# An antibody Fv against an RXLR effector WY-domain protein

The target was an RXLR phytopathogen effector WY-domain-containing protein from Alphaproteobacteria, possibly a single domain of it.

Target sequence: MSRARLLTLAARYVWWNPPEKVLSDQLDKLTVNVMEMGTWEDAGALLAEIGRDRFLAVLKAPPAGAISSKSLAFWHYRLGLPGDPPKASKRVFQ

Starting Fv, with heavy (HC) and light (LC) chains each numbered sequentially: VH: EVQLVESGGGLVKPGGSLKLSCAASGFTFSSYTMSWVRQSPEKRLEWVATILQDGNLKYYPDSVKGRFTISRDNAKNTLYLQMSSLRSDDTAIYYCTRGILGYSPLAYWGQGTILTVSS VL: DIVVTQSPKFMSTSAGDRVSITCKARQDIDDGLNWYQQKPGQSPKLLIYRASNRHTGVPDRFTGSGSGTDFTLTISSVQSEDVADYFCQQSNELPLTFGAGTKLELK

Co-folded model of the target and the binder:
Amino acid sequence: MSRARLLTLAARYVWWNPPEKVLSDQLDKLTVNVMEMGTWEDAGALLAEIGRDRFLAVLKAPPAGAISSKSLAFWHYRLGLPGDPPKASKRVFQ
Amino acid sequence: EVQLVESGGGLVKPGGSLKLSCAASGFTFSSYTMSWVRQSPEKRLEWVATILQDGNLKYYPDSVKGRFTISRDNAKNTLYLQMSSLRSDDTAIYYCTRGILGYSPLAYWGQGTILTVSS
Amino acid sequence: DIVVTQSPKFMSTSAGDRVSITCKARQDIDDGLNWYQQKPGQSPKLLIYRASNRHTGVPDRFTGSGSGTDFTLTISSVQSEDVADYFCQQSNELPLTFGAGTKLELK
């Protein structure tokens, strides 16, 4: 079932928190980690289960330190967006 | 029944290398995330590495990133920590740990093995 | 990194007393706080996970409470075997970070 699949992804990519909490409160963190580190199969599964809106939100406002420019470019083109892909955010001090 | 037994600690000069091992028993090793945590002579605890079940994802803090490599051999029920470019502040007891699936990342701890980095 | 700060650093008490150890996180970590006990000469043992859940085999005199930034470990009636160092540890984000510890002694 789709929830069991999402719980498996949560346990894998946000392993330091309970998977149920990840799905309820940290789905954005799950999404960005899958975009950066996920296998082709895991990323496809997440996209199929939750739709593209959260992936697009990452591209629009990349969390600092969480995702590389290479991954942002990959997902920009994978989702069919025009123009230049976004670049990774640097950590902001102060 | 969970047993974690670390080995391979010793005395190493700064800049040296050492590989730690952790033999696991009493559970299905390949089903669990495994970690290393160290404790300094001042008793400060520091997480140093985590490896996911199939060995494909590995995580490190900045203090050891690039110098330490965690690995596992699921056929041998063994966790490893390869350490290089060792510094005096790497001196610690190194513990092998196993999580509780998705709820606590550092639930079961071994007895530890001692690394001393000294001139 | 999320800093967690324990107090007190040292505690001397009598058997049967109720004691409390606090852990403060610099930012909201929801319930992502664990407690460990380390008896002399031993490795750490998990006591409490996710703020308030006792790990298997932990006596019910150990209680965890709190959420957000302020967390407490309470021992309702201290026993002689509770002489140990106690550590809190946050797991809301990486890197996982520990408090500096609290040493509990009996008078």
């Amino acid at each position: 079932m789709s929830r069991a699949r999402l719980l498996t992804l949560a346990a894998r990519y946000v392993w330091w928190n309970p998977p149920e909490k990840v799905l309820s409160d940290q789905l954005d963190k799950l999404t960005v980690n899958v975009m950066e580190m996920g296998t082709w199969e895991d990323a496809g599964a997440l996209l199929a289960e939750i739709g593209r809106d959260r992936f697009l939100a990452v591209l629009k406002a990349p969390p600092a330190g969480a995702i590389s420019s290479k991954s942002l470019a990959f997902w920009h083109y994978r989702l069919g967006l025009p123009g230049d892909p976004p670049k990774a955010s640097k950590r902001v001090f102060q | 029944e969970v047993q974690l037994v670390e080995s391979g600690g010793g005395l190493v000069k700064p800049g040296g290398s050492l590989k730690l091992s952790c033999a696991a028993s009493g559970f299905t090793f390949s089903s669990y995330t495994m970690s290393w945590v160290r404790q300094s002579p001042e008793k400060r605890l520091e997480w140093v590495a985590t490896i996911l079940q199939d060995g494909n994802l590995k995580y490190y803090p900045d203090s050891v990133k690039g110098r330490f490599t965690i690995s596992r051999d699921n056929a041998k029920n063994t966790l490893y920590l390869q350490m290089s470019s060792l510094r005096s502040d790497d001196t610690a007891i190194y513990y092998c740990t196993r999580g509780i699936l998705g709820y606590s990342p550092l639930a079961y701890w071994g007895q530890g093995t001692i690394l001393t980095v000294s001139s | 990194d999320i800093v967690v700060t324990q107090s007190p650093k040292f505690m001397s008490t009598s058997a049967g007393d109720r004691v409390s150890i606090t852990c403060k996180a610099r930012q909201d970590i929801d319930d992502g706080l664990n407690w460990y006990q380390q008896k002399p000469g031993q490795s750490p043992k998990l006591l409490i996970y996710r703020a308030s859940n006792r790990h298997t085999g932990v006596p019910d005199r150990f209680t965890g409470s709190g959420s957000g930034t302020d967390f407490t470990l309470t021992i309702s009636s201290v026993q002689s075997e509770d002489v140990a160092d106690y550590f809190c540890q946050q797991s809301n984000e990486l890197p996982l970070t520990f408090g500096a510890g609290t040493k509990l002694e009996l008078k």

All structures and binding outcomes described here were computed, not measured.

## The surface around target W15 and P18

After HC T50M/LC R50M in step 1, the binder was predicted to bind far more loosely. HC T50 in CDR-H2 had packed against target W15, and LC R50 in CDR-L2 against target P18. The variant could not be placed reliably on the target, and either methionine might have been responsible.

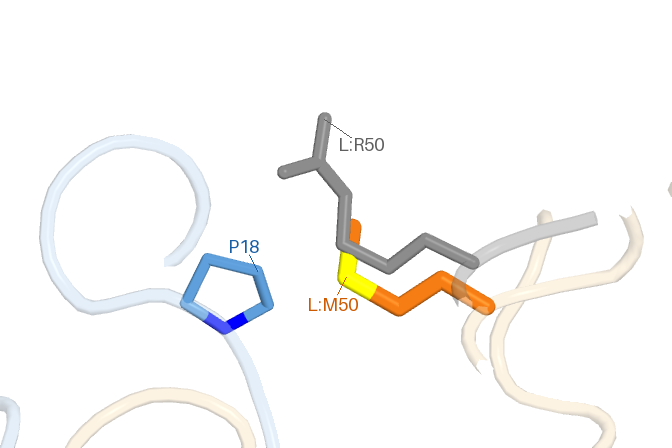
LC R50M near target P18, with the old side chain in gray, the new one in orange and the target in blue. The close-ups each come from a single predicted structure, whose polar contacts are dashed; some don't hold up in repeat predictions, and the text doesn't count them.

According to the structural model, HC T33I/Y103E increased binding in step 2, and this variant became the working design. In CDR-H1, HC T33 had only grazed target W15, whereas the more hydrophobic isoleucine packed against it. In CDR-H3, HC Y103 had rested on target P18 and hydrogen-bonded to target E20. The glutamate made no lasting contact, but nearby HC L101 now reached target P19. Better hydrophobic packing plausibly explained the gain, though neither mutation was tried alone.

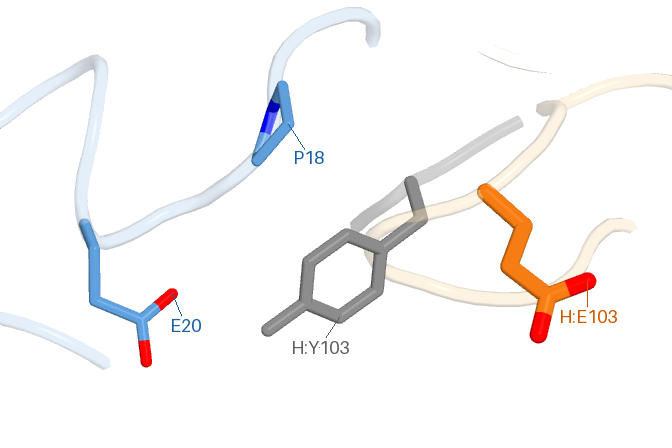
HC Y103E with target P18 and E20.

Under the HC G102S/LC N92H variant in step 3, the predicted interaction was essentially unaffected. Serine at HC 102 in CDR-H3 brushed target P18, as glycine had. In CDR-L3, histidine at LC 92 kept the backbone hydrogen bond to target W16 and added one to target N17, without evident benefit. Neither mutation was kept.

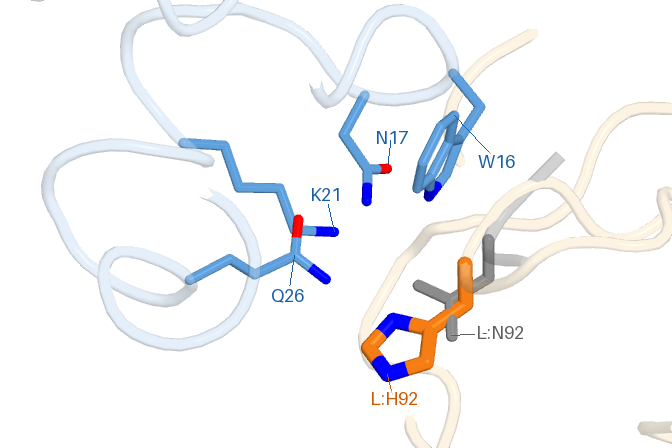
LC N92H with target W16, N17, K21 and Q26.

## The walls around target W15 and W16

With HC D54P/LC L94R in step 4, the binder was predicted to rank far below the working design. HC D54 in CDR-H2 had formed a salt bridge with target R12, and LC L94 in CDR-L3 had lain against target W15 and W16. No dependable complex emerged. Proline removed the acid and constrained the loop, while arginine brought charge to a hydrophobic contact, so either could have done harm.

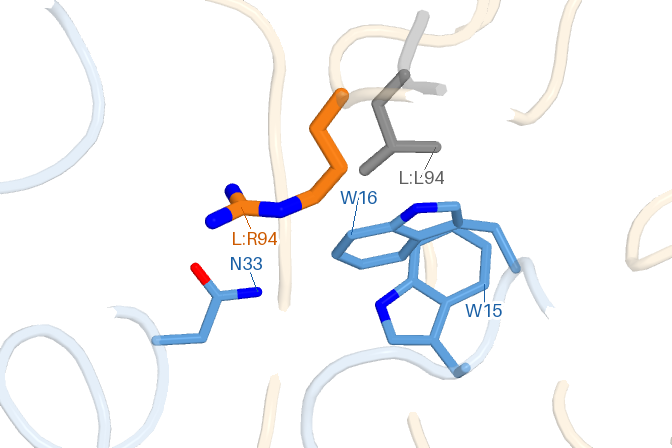
LC L94R with target W15, W16 and N33.

After LC L94I/L96F in step 5, the binder was predicted to bind more loosely. Isoleucine still contacted both target tryptophans, and phenylalanine extended the reach of LC 96, also in CDR-L3, from target W15 to W16. However, framework residue HC W47 lost its packing on target W15. The reshaped side chains may have shifted that ring out of its seat.

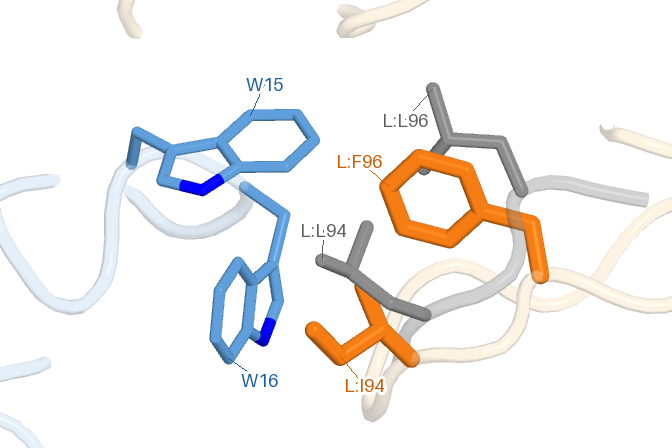
LC L94I/L96F with target W15 and W16.

In the model for step 6, LC L94Y decreased binding. Tyrosine touched target W15 and W16 just as leucine had. Elsewhere, HC Y59 gained a hydrogen bond to the backbone of target R12, and LC E93 a salt bridge with target K29. These contacts did not explain the loss, although the larger ring may have fitted less well.

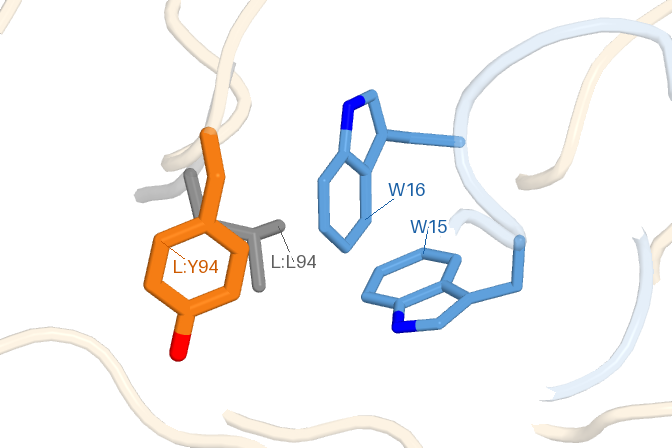
LC L94Y with target W15 and W16.

Under the HC T50M variant in step 7, the predicted interaction was strongly disfavoured. The small threonine had sat against target W15, and with methionine there the model found no convincing binding mode. The longer side chain probably intruded on the space for the tryptophan. This mutation could have accounted for step 1 by itself, leaving the effect of LC R50M unknown.

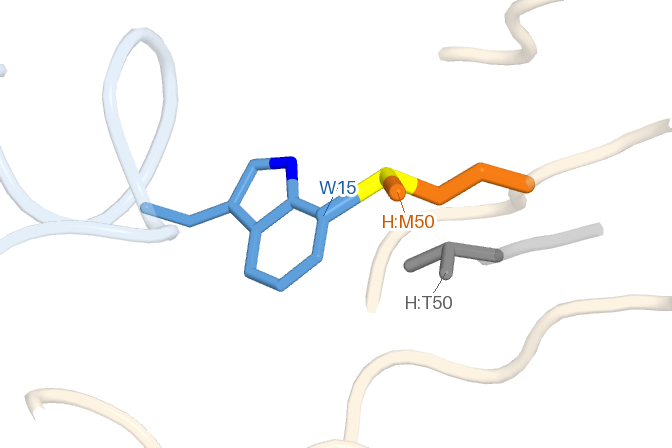
HC T50M with target W15.

With HC G102V/LC L94Y in step 8, the binder was predicted to fall far below the working design. Glycine had skimmed target P18 and leucine had packed on target W15 and W16, but the variant had no trustworthy placement. Because LC L94Y alone had been less damaging, the branched valine probably added a penalty, perhaps by restricting CDR-H3.

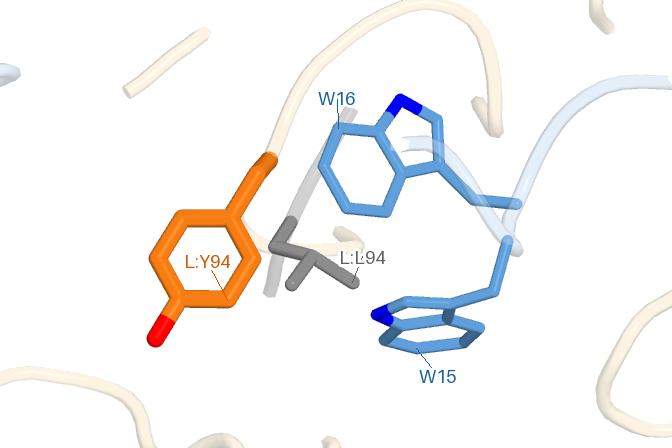
LC L94Y with target W15 and W16.

## CDR-H2 and the edges of the interface

After HC Y59G/LC E93R in step 9, weaker binding was expected. The ring of HC Y59 in CDR-H2 had packed against target W15 and M37, and glycine kept neither contact. Arginine at LC 93 in CDR-L3 only grazed target W16, like the glutamate before it. The missing ring was a likely cause, though a positive charge near target K29 might also have contributed.

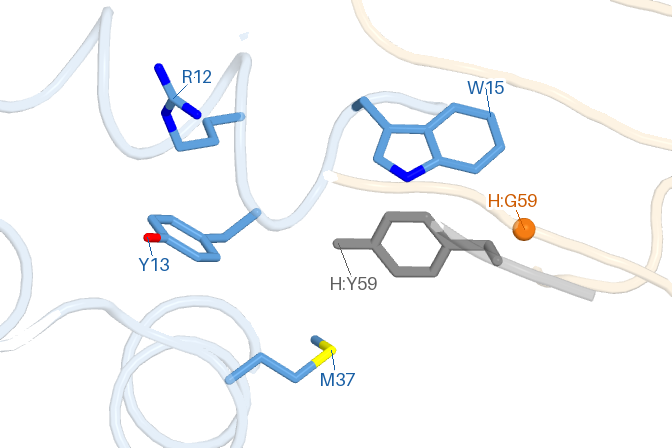
HC Y59G with target R12, Y13, W15 and M37.

According to the prediction for step 10, HC G102W reduced binding. Glycine had made only glancing contact with target P18, and the tryptophan variant could not be positioned with confidence. Taken with the serine and valine variants, this suggested that the CDR-H3 position accommodated only small residues.

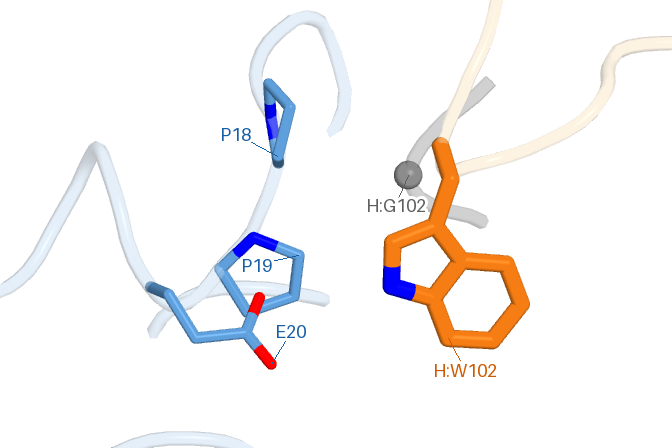
HC G102W with target P18, P19 and E20.

Under the HC G99N/LC E93D variant in step 11, the modelled interaction was favoured, and both mutations entered the working design. HC 99 in CDR-H3 had no stable target contact before or after. LC E93 had brushed target W16, whereas the shorter aspartate formed a salt bridge with target K29. HC L101 lost a contact with target A11. The new charge pair offered a reasonable explanation, but an indirect effect of the asparagine remained possible.

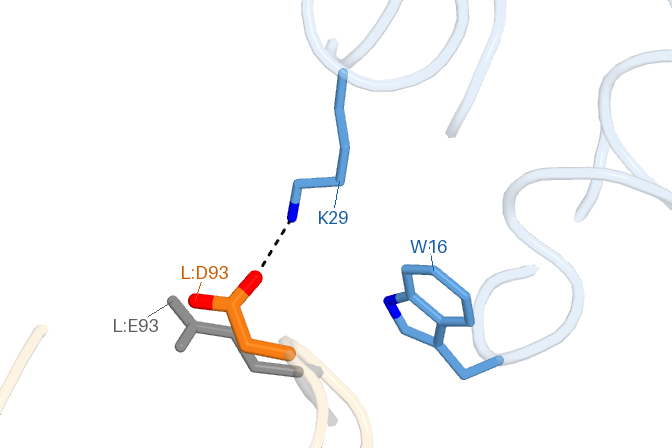
LC E93D with target W16 and K29.

With HC L52E/LC D93W in step 12, the binder was expected to rank far below the working design. HC L52 in CDR-H2 had packed against target R12 and W15, and LC D93 had paired with target K29. No reliable complex was obtained. Placing an acid beside the tryptophan and removing the lysine's partner were both plausible liabilities.

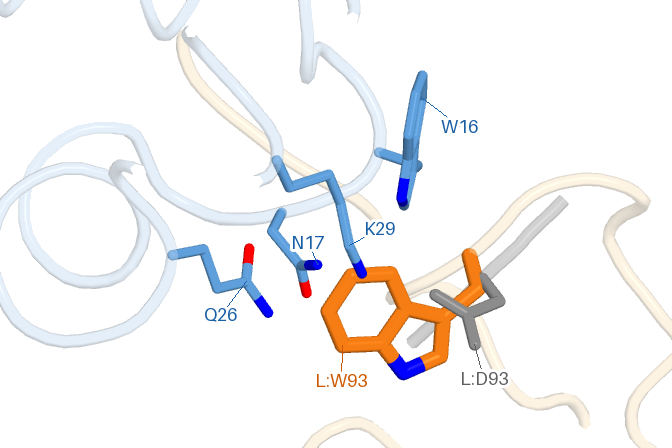
LC D93W laid onto the earlier design's pose, with target W16, N17, Q26 and K29.

After HC Y59L/LC L94V in step 13, the binder was predicted to hold the target less tightly. Leucine at HC 59 kept target W15 but no longer reached M37, while valine at LC 94 still touched both target tryptophans. HC L57 also lost its packing on target R12, and LC N92 its backbone hydrogen bond to target N17. The smaller side chains seemed to leave a looser interface.

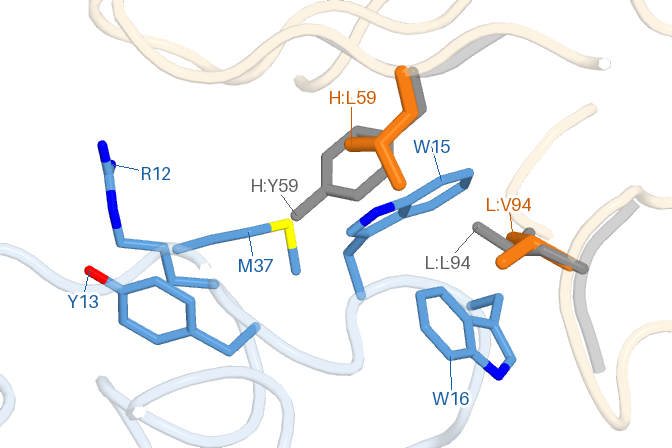
HC Y59L/LC L94V with target R12, Y13, W15, W16 and M37.

The structural model indicated that HC Y59W increased binding in step 14, and the mutation was carried forward. Tryptophan packed against target W15 and M37, the same partners as tyrosine. Its broader ring probably covered this hydrophobic patch more fully, consistent with the losses in variants carrying glycine or leucine here.

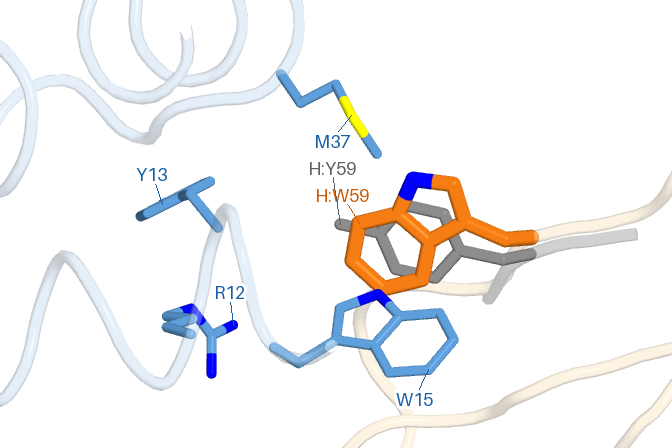
HC Y59W with target R12, Y13, W15 and M37.

## The light chain near target K21

Under the LC D30G/L96G variant in step 15, the computed interaction was strongly disfavoured. LC D30 in CDR-L1 had packed against target K21 and formed a salt bridge with it, despite lying near the like-charged target D25. LC L96 had supported target W15. Neither glycine maintained contact, HC W47 and HC P105 lost target W15, and HC L101 lost target P19.

New contacts arose from HC W59 and HC S104 to target W16, and from HC E103 to target P18. The complex appeared to have shifted, with these gains failing to replace the original packing.

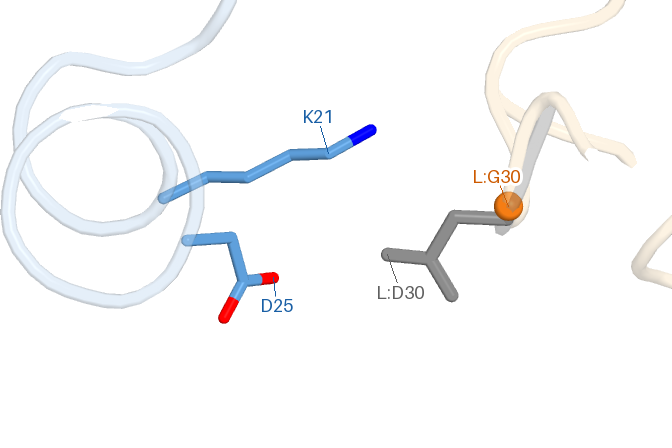
LC D30G with target K21 and D25.

With LC N92D in step 16, the binder was predicted to rank alongside the working design, which stayed unchanged. Aspartate preserved the backbone hydrogen bonds to target W16 and N17 and added a salt bridge with target K21. LC D30 and LC D31 had already paired with that lysine, so another acid may have had little to offer.

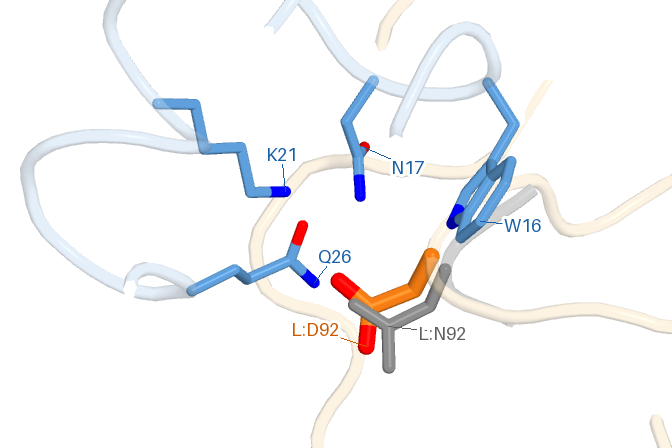
LC N92D with target W16, N17, K21 and Q26.

## The heavy chain near target Y13 and W15

After HC L57E in step 17, much looser binding was predicted. The leucine in CDR-H2 had packed against target R12, Y13 and M37. Glutamate lost target Y13 and only skimmed the other two, forming no salt bridge with the arginine. A new contact between HC W59 and target W16 did not compensate. The site seemed to need nonpolar surface despite the nearby positive charge.

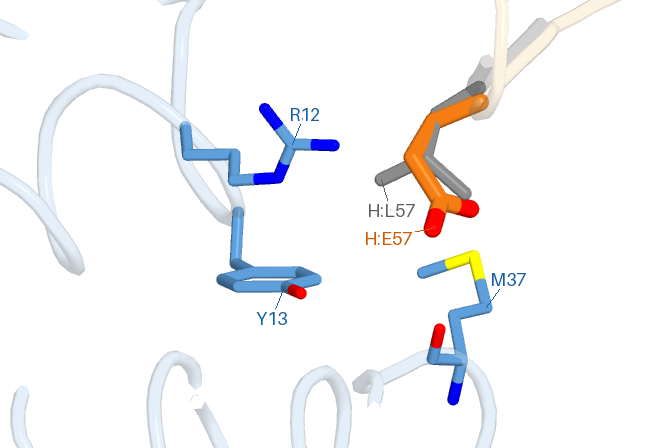
HC L57E with target R12, Y13 and M37.

According to the model, HC N99M left binding about the same in step 18 and was not adopted. Asparagine had made no lasting target contact, and methionine reached target W15 only marginally, apparently too little to matter.

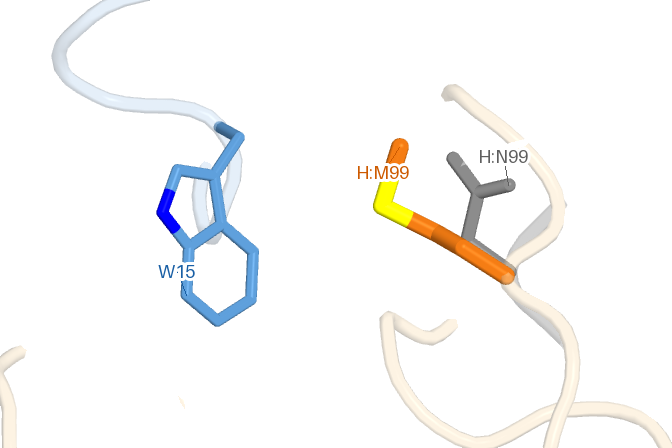
HC N99M with target W15.

## What the target wanted from a binder

The best design came from step 14 and carried HC T33I/Y59W/G99N/Y103E with LC E93D. It was predicted to bind far better than the starting Fv, although its modelled interface was only moderately confident.

Final sequence: VH: EVQLVESGGGLVKPGGSLKLSCAASGFTFSSYIMSWVRQSPEKRLEWVATILQDGNLKWYPDSVKGRFTISRDNAKNTLYLQMSSLRSDDTAIYYCTRNILGESPLAYWGQGTILTVSS VL: DIVVTQSPKFMSTSAGDRVSITCKARQDIDDGLNWYQQKPGQSPKLLIYRASNRHTGVPDRFTGSGSGTDFTLTISSVQSEDVADYFCQQSNDLPLTFGAGTKLELK

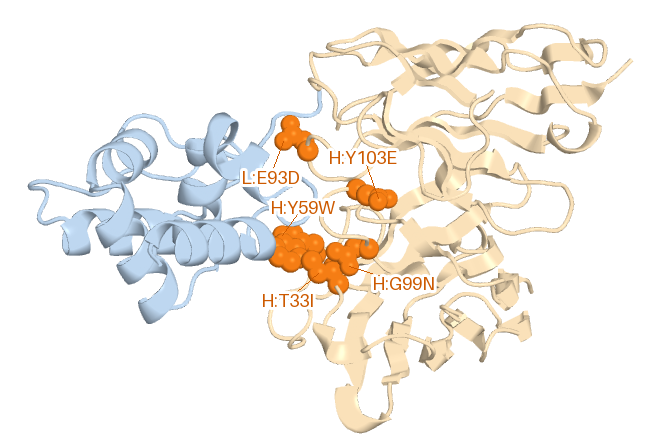
The final complex, with the target in pale blue, the binder in pale orange and side chains differing from the start as orange spheres.

The predictions favoured a close-fitting, largely hydrophobic pocket for target W15, lined by HC I33, W47, T50, L52, W59 and P105 and by LC L94 and L96. Single mutations gave the clearest preferences: a large aromatic at HC 59, small threonine over methionine at HC 50, leucine over tyrosine at LC 94, and a nonpolar residue at HC 57 against target R12, Y13 and M37.

Around this core, the favoured design paired acids with the target's basic residues: HC D54 with R12, LC D30 and D31 with K21, and LC D93 with K29. Their individual contributions were not isolated. LC 92 kept its backbone hydrogen bonds with each side chain tried, while HC L101 and LC R50 covered target P19 and P18, respectively.

The predictions argued against bulk at HC 50 and HC 102, charge in the hydrophobic patch, and trimming the side chains around target W15. Extra polar contacts did not reliably help, and the fit around that tryptophan appeared to matter most.